# Minibinder variants against NHL repeat containing 4

The target was NHL repeat containing 4, from Boreoeutheria.

Target sequence: MLGLEGPCWVGPGPDGGLAVSEEFGDVWLFGSACQPLGSLGVLKGHAFGNPAGVCTDVEGSVIVADEQGRRVTLFPRAREPVCLVSEGLGRPLGVACAPQGQLVVADAGDGCIKVYQYHSEPA

Starting binder: GPSGPPQESPLPPEFFSEEVRLVFLLAHLLDPDDPNRLVIVVIYRFRGGGDHHDAREFHQRYFLIDLAADTLREIEPVPEARAEADRAIDFLN

The two are predicted to dock like this:
């Protein structure tokens, strides 16, 4: 493994793999056989503050809550990262993606779950 | 991108205490034809030094969010969501 010893968030990665957030570090990707695939910081040129919750949407894009950066960012497979939420977050820790395009964020600063209609249908 | 302001629902404050470490958050549609009713599974561990908990044991609590009614309530585990949560926990072990 990557030598992570402290608390870390784990979530589904693309193609049946795994994504692992490193406290005050990077988000590391692993394939379905646990083989290392690199990191989002390196692969996408992205600087995280404190990456926390991770999940993957139905298109295979990885979504990461950045607790220190107070944002939730989408990392598409073949495109530049997209900031999904950058306002109204206190301490985003958990993130989940429902198949119908809802984005769920557990915000420890506000003590609540926030549900966004993330998937913009063609309208 | 998100298509409007979020629906916000308070969670029990213990999930954000120093005694608890959140590990996973899962969102599961109760009915694929009803996107307004989400089952949220909060998977967590207790940090060591708690009153009476094994710090290595994963715990699961289940909530139903009704986006149309703007409500959240704790529910009993839902079989399909539990199966998904158990697979995630198994991967961690």
């Amino acid at each position: 493994m990557l030598g992570l010893e402290g608390p870390c968030w784990v979530g589904p990665g693309p193609d049946g793999g795994l994504a692992v957030s490193e406290e005050f570090g990077d988000v590391w990707l692993f394939g379905s056989a646990c083989q290392p695939l690199g990191s989002l910081g390196v692969l996408k040129g992205h600087a995280f503050g404190n990456p926390a919750g991770v999940c993957t949407d139905v298109e295979g894009s990885v979504i990461v809550a950045d607790e220190q950066g107070r944002r939730v960012t989408l990392f598409p497979r073949a495109r530049e990262p997209v900031c999904l939420v950058s306002e109204g977050l206190g301490r985003p820790l958990g993130v989940a993606c429902a198949p119908q395009g809802q984005l769920v964020v557990a915000d420890a600063g506000d003590g609540c779950i926030k549900v966004y209609q993330y998937h913009s249908e063609p309208a | 991108g998100p298509s409007g302001p979020p629906q916000e629902s308070p969670l029990p404050p213990e999930f954000f205490s120093e005694e608890v470490r959140l590990v996973f958050l899962l969102a599961h549609l109760l009915d694929p034809d009803d996107p307004n009713r989400l089952v949220i599974v909060v998977i967590y561990r207790f940090r060591g030094g708690g009153d009476h908990h094994d710090a290595r044991e994963f715990h699961q609590r289940y909530f139903l969010i009704d986006l149309a009614a703007d409500t959240l309530r704790e529910i009993e585990p839902v079989p399909e969501a539990r199966a998904e949560a158990d697979r995630a926990i198994d991967f961690l072990n």

All structures and binding outcomes here were computed, with no experimental measurement behind them.

## F24Y

The F24Y form of the binder was predicted to grip the target about as tightly as the starting design, which remained the parent. On the binder's second strand, tyrosine kept phenylalanine's contacts with target V10 and G11 and also reached P12, without evident benefit.

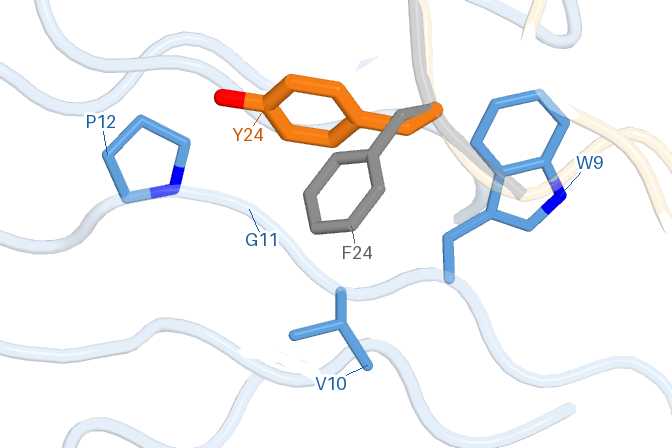
F24Y, with the old side chain in gray, the new one in orange, and target W9, V10, G11 and P12 in blue. The close-ups each come from a single predicted structure, whose polar contacts are dashed; the text follows the consensus of the predictions, so the two can differ.

## P10Q, L38N and L67I

With P10Q, L38N and L67I in place, predicted binding was weaker than for the parent. Binder L38, on the third strand, had rested against target Q102, whereas asparagine only grazed that area. Binder loop residue 67 moved from target V115 to Q102, and binder position 10 stayed peripheral. Losing a nonpolar side chain at 38 was a plausible cause, though not an isolated one.

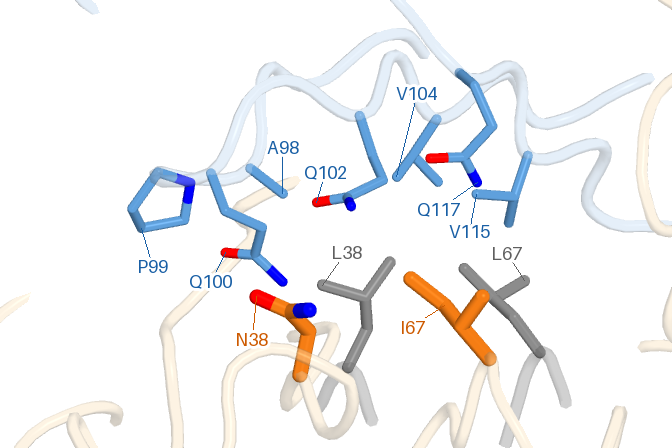
L38N and L67I near target A98, P99, Q102 and V115.

## R21Q, F24Y and A27E

Following R21Q, F24Y and A27E, all on the second strand, the binder was expected to bind more weakly. Q21 still met target P7, and F24Y alone had been neutral. E27 placed a carboxylate against nonpolar target A98 and V104, where shedding water could be costly, although removing the arginine may also have mattered.

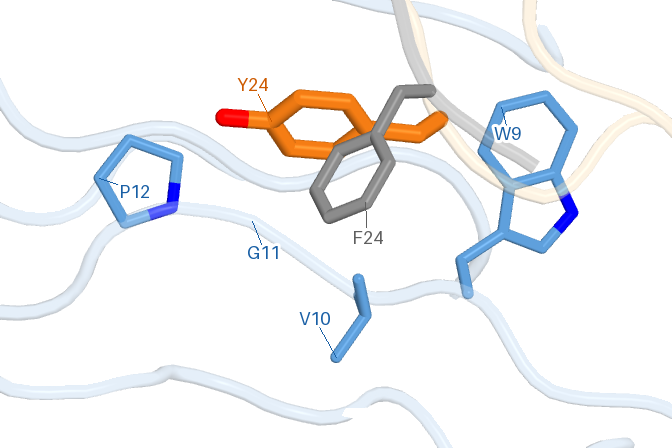
F24Y beside target V10, G11 and P12.

## A27S and L38P

The A27S and L38P form gripped the target far less tightly in the prediction, and its pose shifted. Binder S27 hydrogen-bonded to the backbone of target C97, but P38 lost leucine's contact with target Q102, and binder I40 left target V104. Proline lacks an amide hydrogen and restricts the backbone, so it may have distorted the third strand.

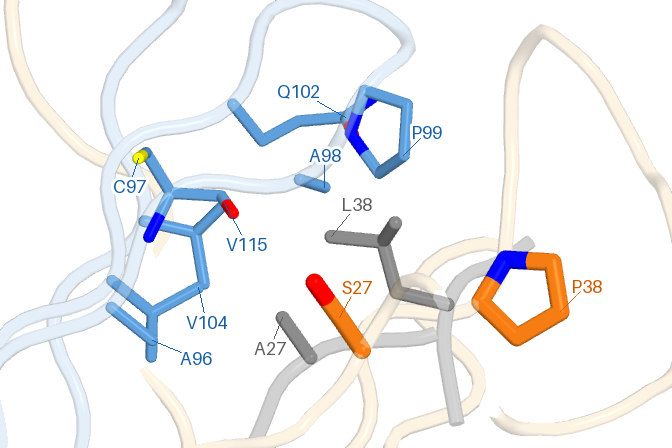
A27S and L38P with target C97, A98, Q102 and V104.

## F24S and F91Q

With F24S and F91Q in place, modelled binding was stronger, and this candidate became the parent. Binder S24 exchanged ring contacts with target V10 and G11 for a hydrogen bond to the V10 backbone. On the binder's helix, Q91 kept target L18 but lost C34, while elsewhere binder L29 gained target P99. A smaller residue at 24 may have let the strand settle against the target, but neither edit was tested alone.

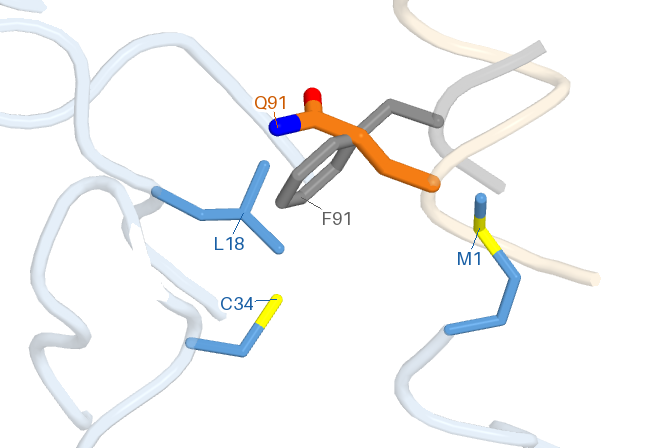
F91Q near target M1, L18 and C34.

## L22W and L25Y

Following L22W and L25Y, the binder was predicted to bind much more weakly. On its second strand, L22 had lain against target W9, whereas tryptophan merely brushed C8. Binder Y25 kept target G94 but traded V95 and A96 for W9 and A106. The rigid aromatic rings probably fitted poorly where the leucines had sat.

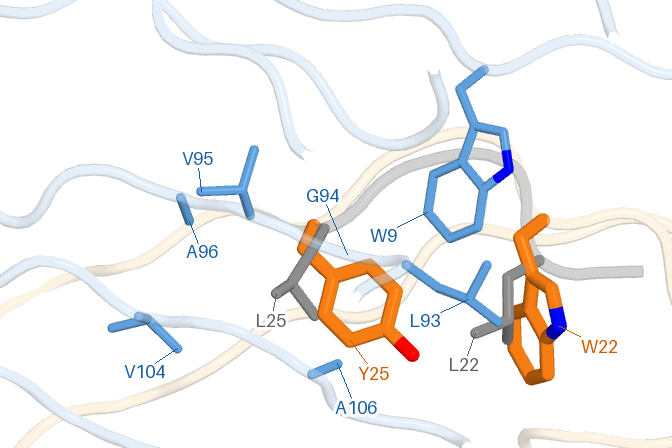
L22W and L25Y among target W9, G94, V95, A96 and A106.

## G1Y, Q7G and P35H

The candidate carrying G1Y, Q7G and P35H had a looser predicted grip than the parent. At the binder's tip, Y1 gained contacts including target V82, L84 and the H119 backbone. However, loop residue H35 lost the backbone hydrogen bond to target Q102, and binder P32 lost its bond to target Q100. Binder G7 still paired with target V115, though glycine may have loosened the first strand. Together these costs apparently outweighed the added contacts.

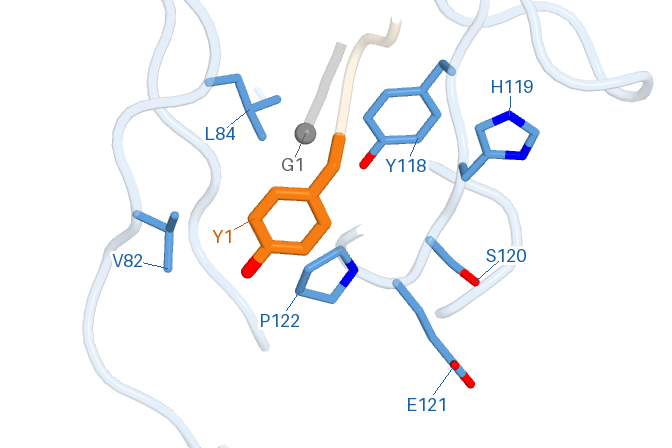
G1Y with target V82, L84 and H119 through P122.

## F16P and R21E

With F16P and R21E in place, computed binding was weaker than for the parent. Binder loop residue F16 had covered target D107, A108 and G111, but the smaller proline reached only A108, and nearby binder L11 slid off target I113. Binder E21 still touched target P7. Either the lost aromatic surface or the reversed charge could have been responsible.

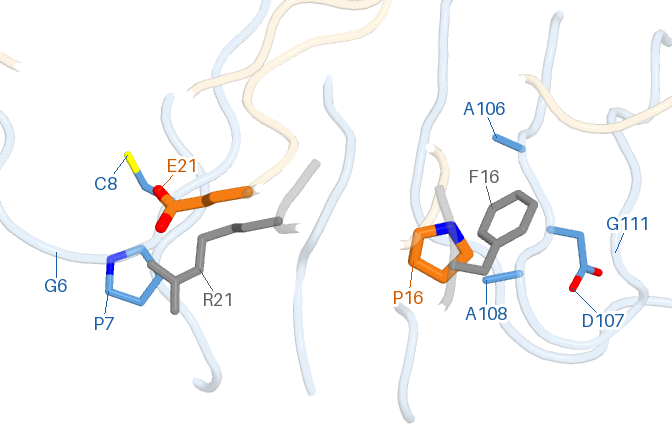
F16P and R21E near target P7, D107, A108 and G111.

## D90L

Following D90L, the binder was expected to bind about as strongly as before, and the parent was kept. Neither side chain at this helix position made lasting contact with the target, so the added hydrophobic surface presumably had no partner.

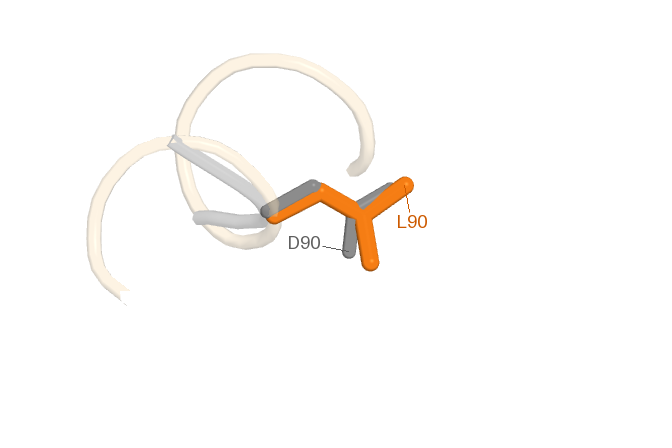
D90L, with no target residue close enough to be drawn.

## L38F

The L38F form was modelled as gripping about as tightly as the parent and was not carried forward. The ring met target A98, P99 and V104 in place of Q102, but binder I40 and I65 lost target I113, and binder P32 lost its hydrogen bond to target Q100. Gains and losses may have cancelled.

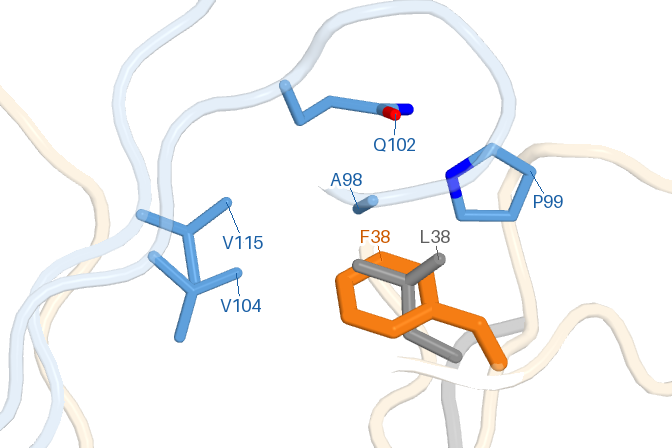
L38F beside target A98, P99, Q102 and V104.

## I40W and L72E

With I40W and L72E in place, predicted binding was far weaker, and the binder could not be placed reliably on the target. In the parent, third-strand I40 had sat against target V104 and I113, while fifth-strand L72 had made no stable contact. Tryptophan might have crowded the interface, or glutamate might have disturbed the fold, but no dependable contacts were available to decide.

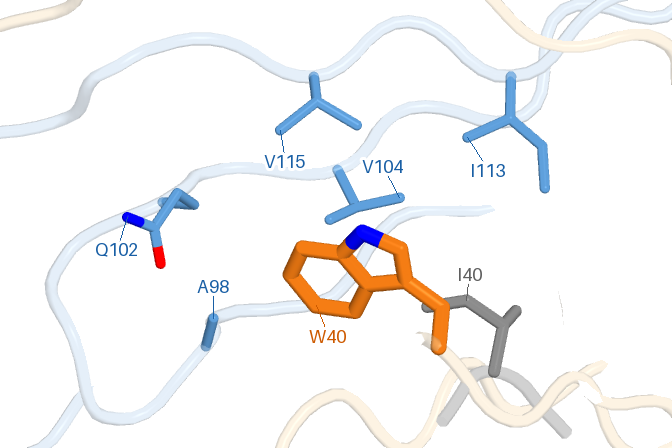
I40W with target V104, I113 and V115.

## A27L

Following A27L, computed binding was about as strong as before, leaving the parent unchanged. Leucine extended from target A98 to A96, C97 and V104, while binder I40 lost its hold on V104. The site seemed to accept a larger nonpolar residue, which partly took over a neighbor's role.

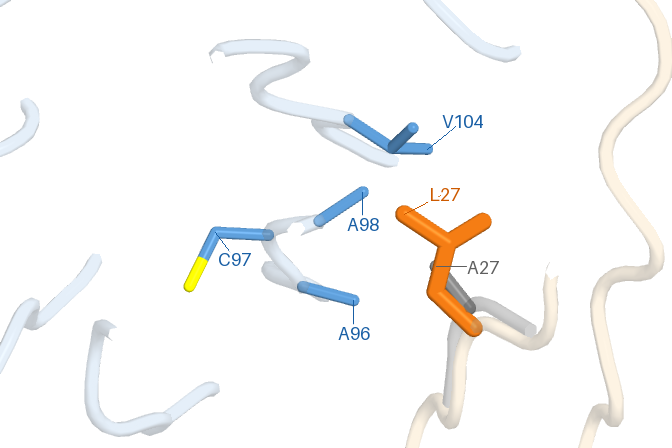
A27L against target A96, C97, A98 and V104.

## S24G

The S24G form was predicted to hold the target about as tightly as the parent, so serine stayed. Glycine lost the hydrogen bond to the backbone of target V10 and only skimmed W9 and V10. That bond therefore looked dispensable: if F24S had helped earlier, removing the ring was the likelier reason.

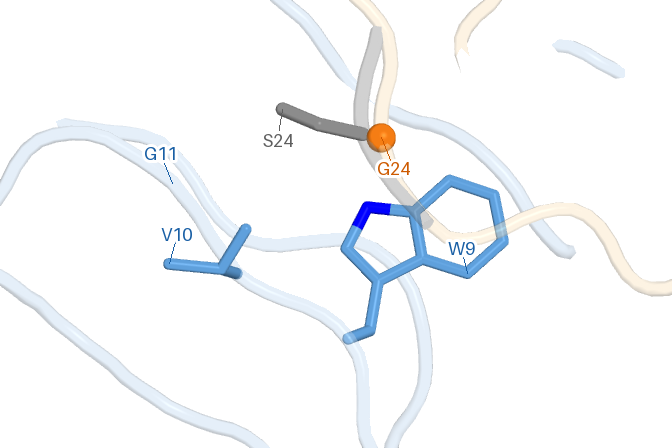
S24G beside target W9, V10 and G11.

## L22F and L26F

With L22F and L26F in place, modelled binding was weaker than for the parent. On the second strand, F22 retained target W9 and F26 made firmer contact with target P12, while binder I40 lost target I113. These contacts did not clearly explain the decline, although an aromatic residue at 22 had again accompanied one.

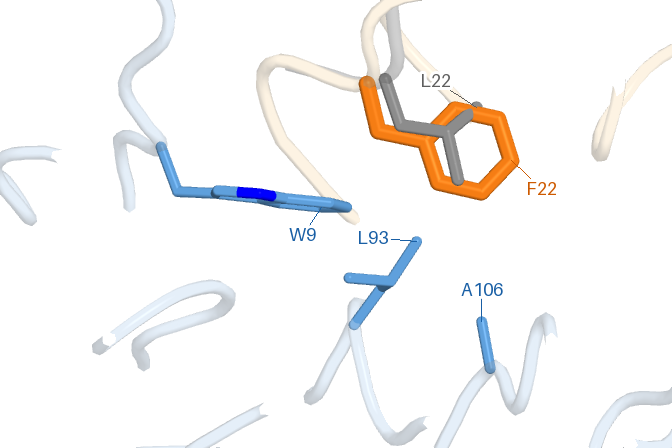
L22F near target W9, L93 and A106.

## G1N and L29F

Following G1N and L29F, the binder was expected to bind much as before, and neither edit was kept. Binder N1 formed a backbone hydrogen bond with target H119. Second-strand F29 kept target P99 and exchanged Q100 for A98 and Q102, a rearrangement with no apparent net gain.

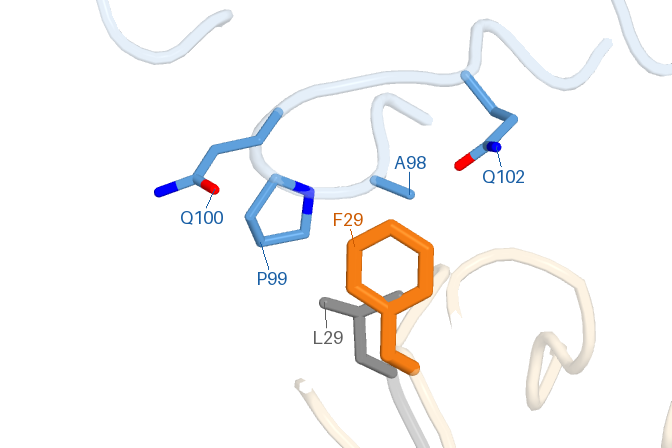
L29F with target A98, P99, Q100 and Q102.

## I65V

The I65V form had about the same predicted grip as the parent and did not replace it. Shortening this fourth-strand side chain left only a glancing contact with target I113. Binder I40 also lost that residue, but binder L72 reached it, perhaps compensating.

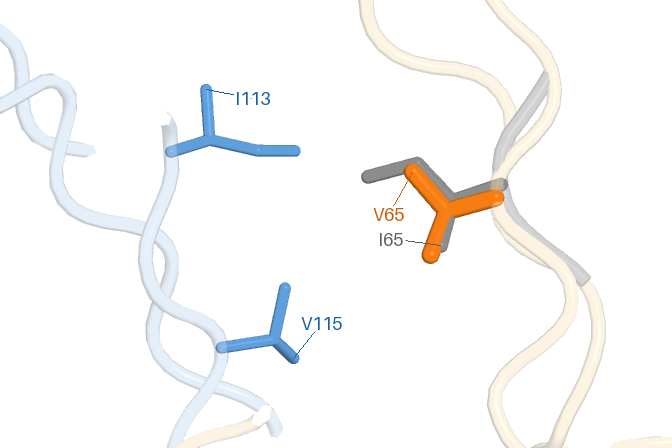
I65V near target I113 and V115.

## Q7E, L11H and L25Y

With Q7E, L11H and L25Y in place, computed binding was far weaker than for the parent. Binder E7 lost the backbone hydrogen bond to target V115, and loop residue H11 lost both the bond to target G111 and the nonpolar contact with I113. Pairing along the first strand thus appeared to fray at both ends. Binder Y25 again abandoned target V95 and A96, so several edits may have contributed.

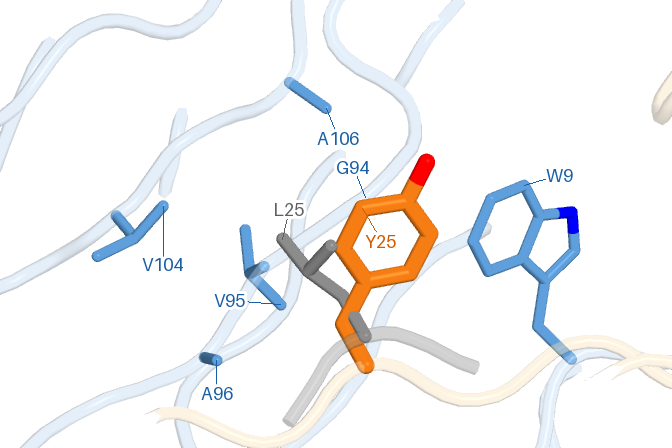
L25Y among target W9, G94, V95, A96 and A106.

## S9F

Following S9F, the binder was predicted to bind more strongly, and this candidate became the parent. The first-strand residue kept its backbone hydrogen bond with target I113 and now laid a ring against V115, although binder I65 lost target I113. Covering nonpolar surface that serine had not reached, with the pairing intact, probably explained the gain.

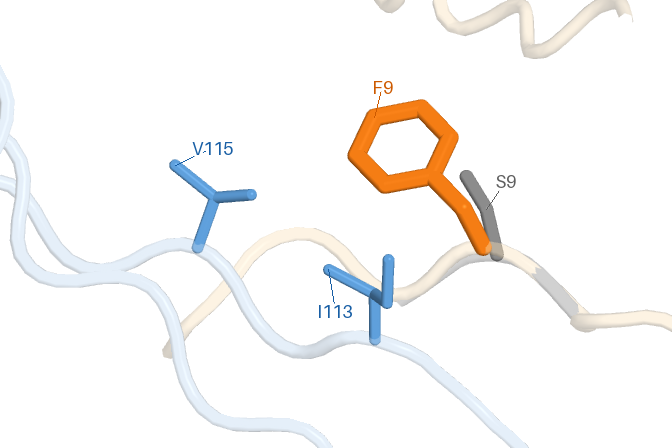
S9F beside target I113 and V115.

## E18D, A88I and Q91F

The form carrying E18D, A88I and Q91F gripped more tightly in the prediction and became the parent. On the helix, I88 reached target V10, where alanine had made no steady contact, and F91 extended from target L18 to V20, F30 and C34. Binder R87 gained a hydrogen bond to the backbone of target G16, while binder loop residue 18 stayed off the interface. F91 reached further than in the starting design, suggesting that its value depended on its surroundings, possibly I88.

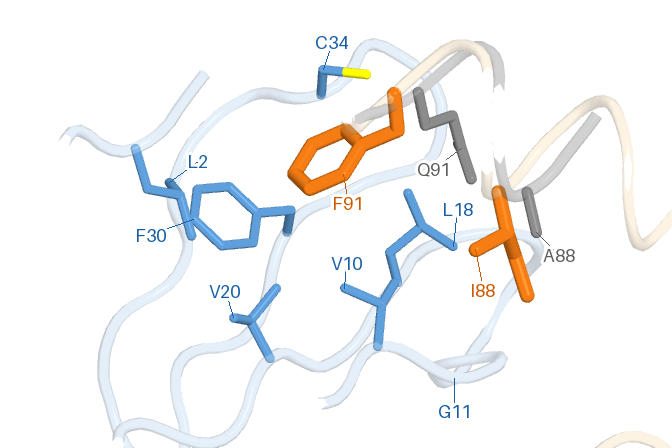
A88I and Q91F with target V10, L18, V20, F30 and C34.

## F24S, S9F, E18D and A88I combined

The best design carried F24S, S9F, E18D and A88I, with position 91 back at phenylalanine. Its predicted binding was far stronger than that of the starting design, and its interface was modelled with confidence.

Final binder: GPSGPPQEFPLPPEFFSDEVRLVSLLAHLLDPDDPNRLVIVVIYRFRGGGDHHDAREFHQRYFLIDLAADTLREIEPVPEARAEADRIIDFLN

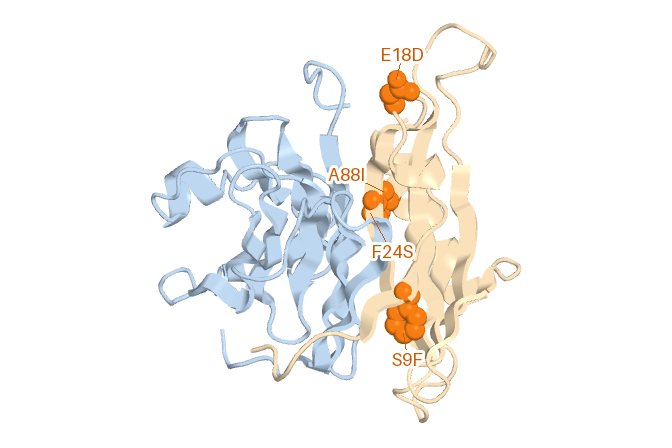
The final complex, with the target in pale blue, the binder in pale orange and side chains that differ from the start as orange spheres.

## What the predictions favored

The predictions favored backbone pairing from binder S3, Q7, F9 and L11 to target Q117, V115, I113 and G111, reinforced by nonpolar side chains. Phenylalanine at binder position 9 was the only gain traced to a single edit. On the helix, the best design set hydrophobic I88 and F91 against the target patch of V10, L18, V20, F30 and C34.

Elsewhere on the binder, mostly on evidence from combined edits, they favored an aromatic residue at 16, leucines at 22 and 25, a small residue at 24, alanine or leucine at 27, leucine or phenylalanine at 38, and isoleucine at 40. The best design also preserved loop hydrogen bonds to target Q100 and Q102.

The binder changes to avoid were those that accompanied weaker predicted binding: aromatic rings at 22, 25 or 40, polar or charged residues at 11, 27 or 38, proline at 16 or 38, and replacement of Q7, R21 or P35. Extra contacts alone were not enough, particularly when they displaced existing ones.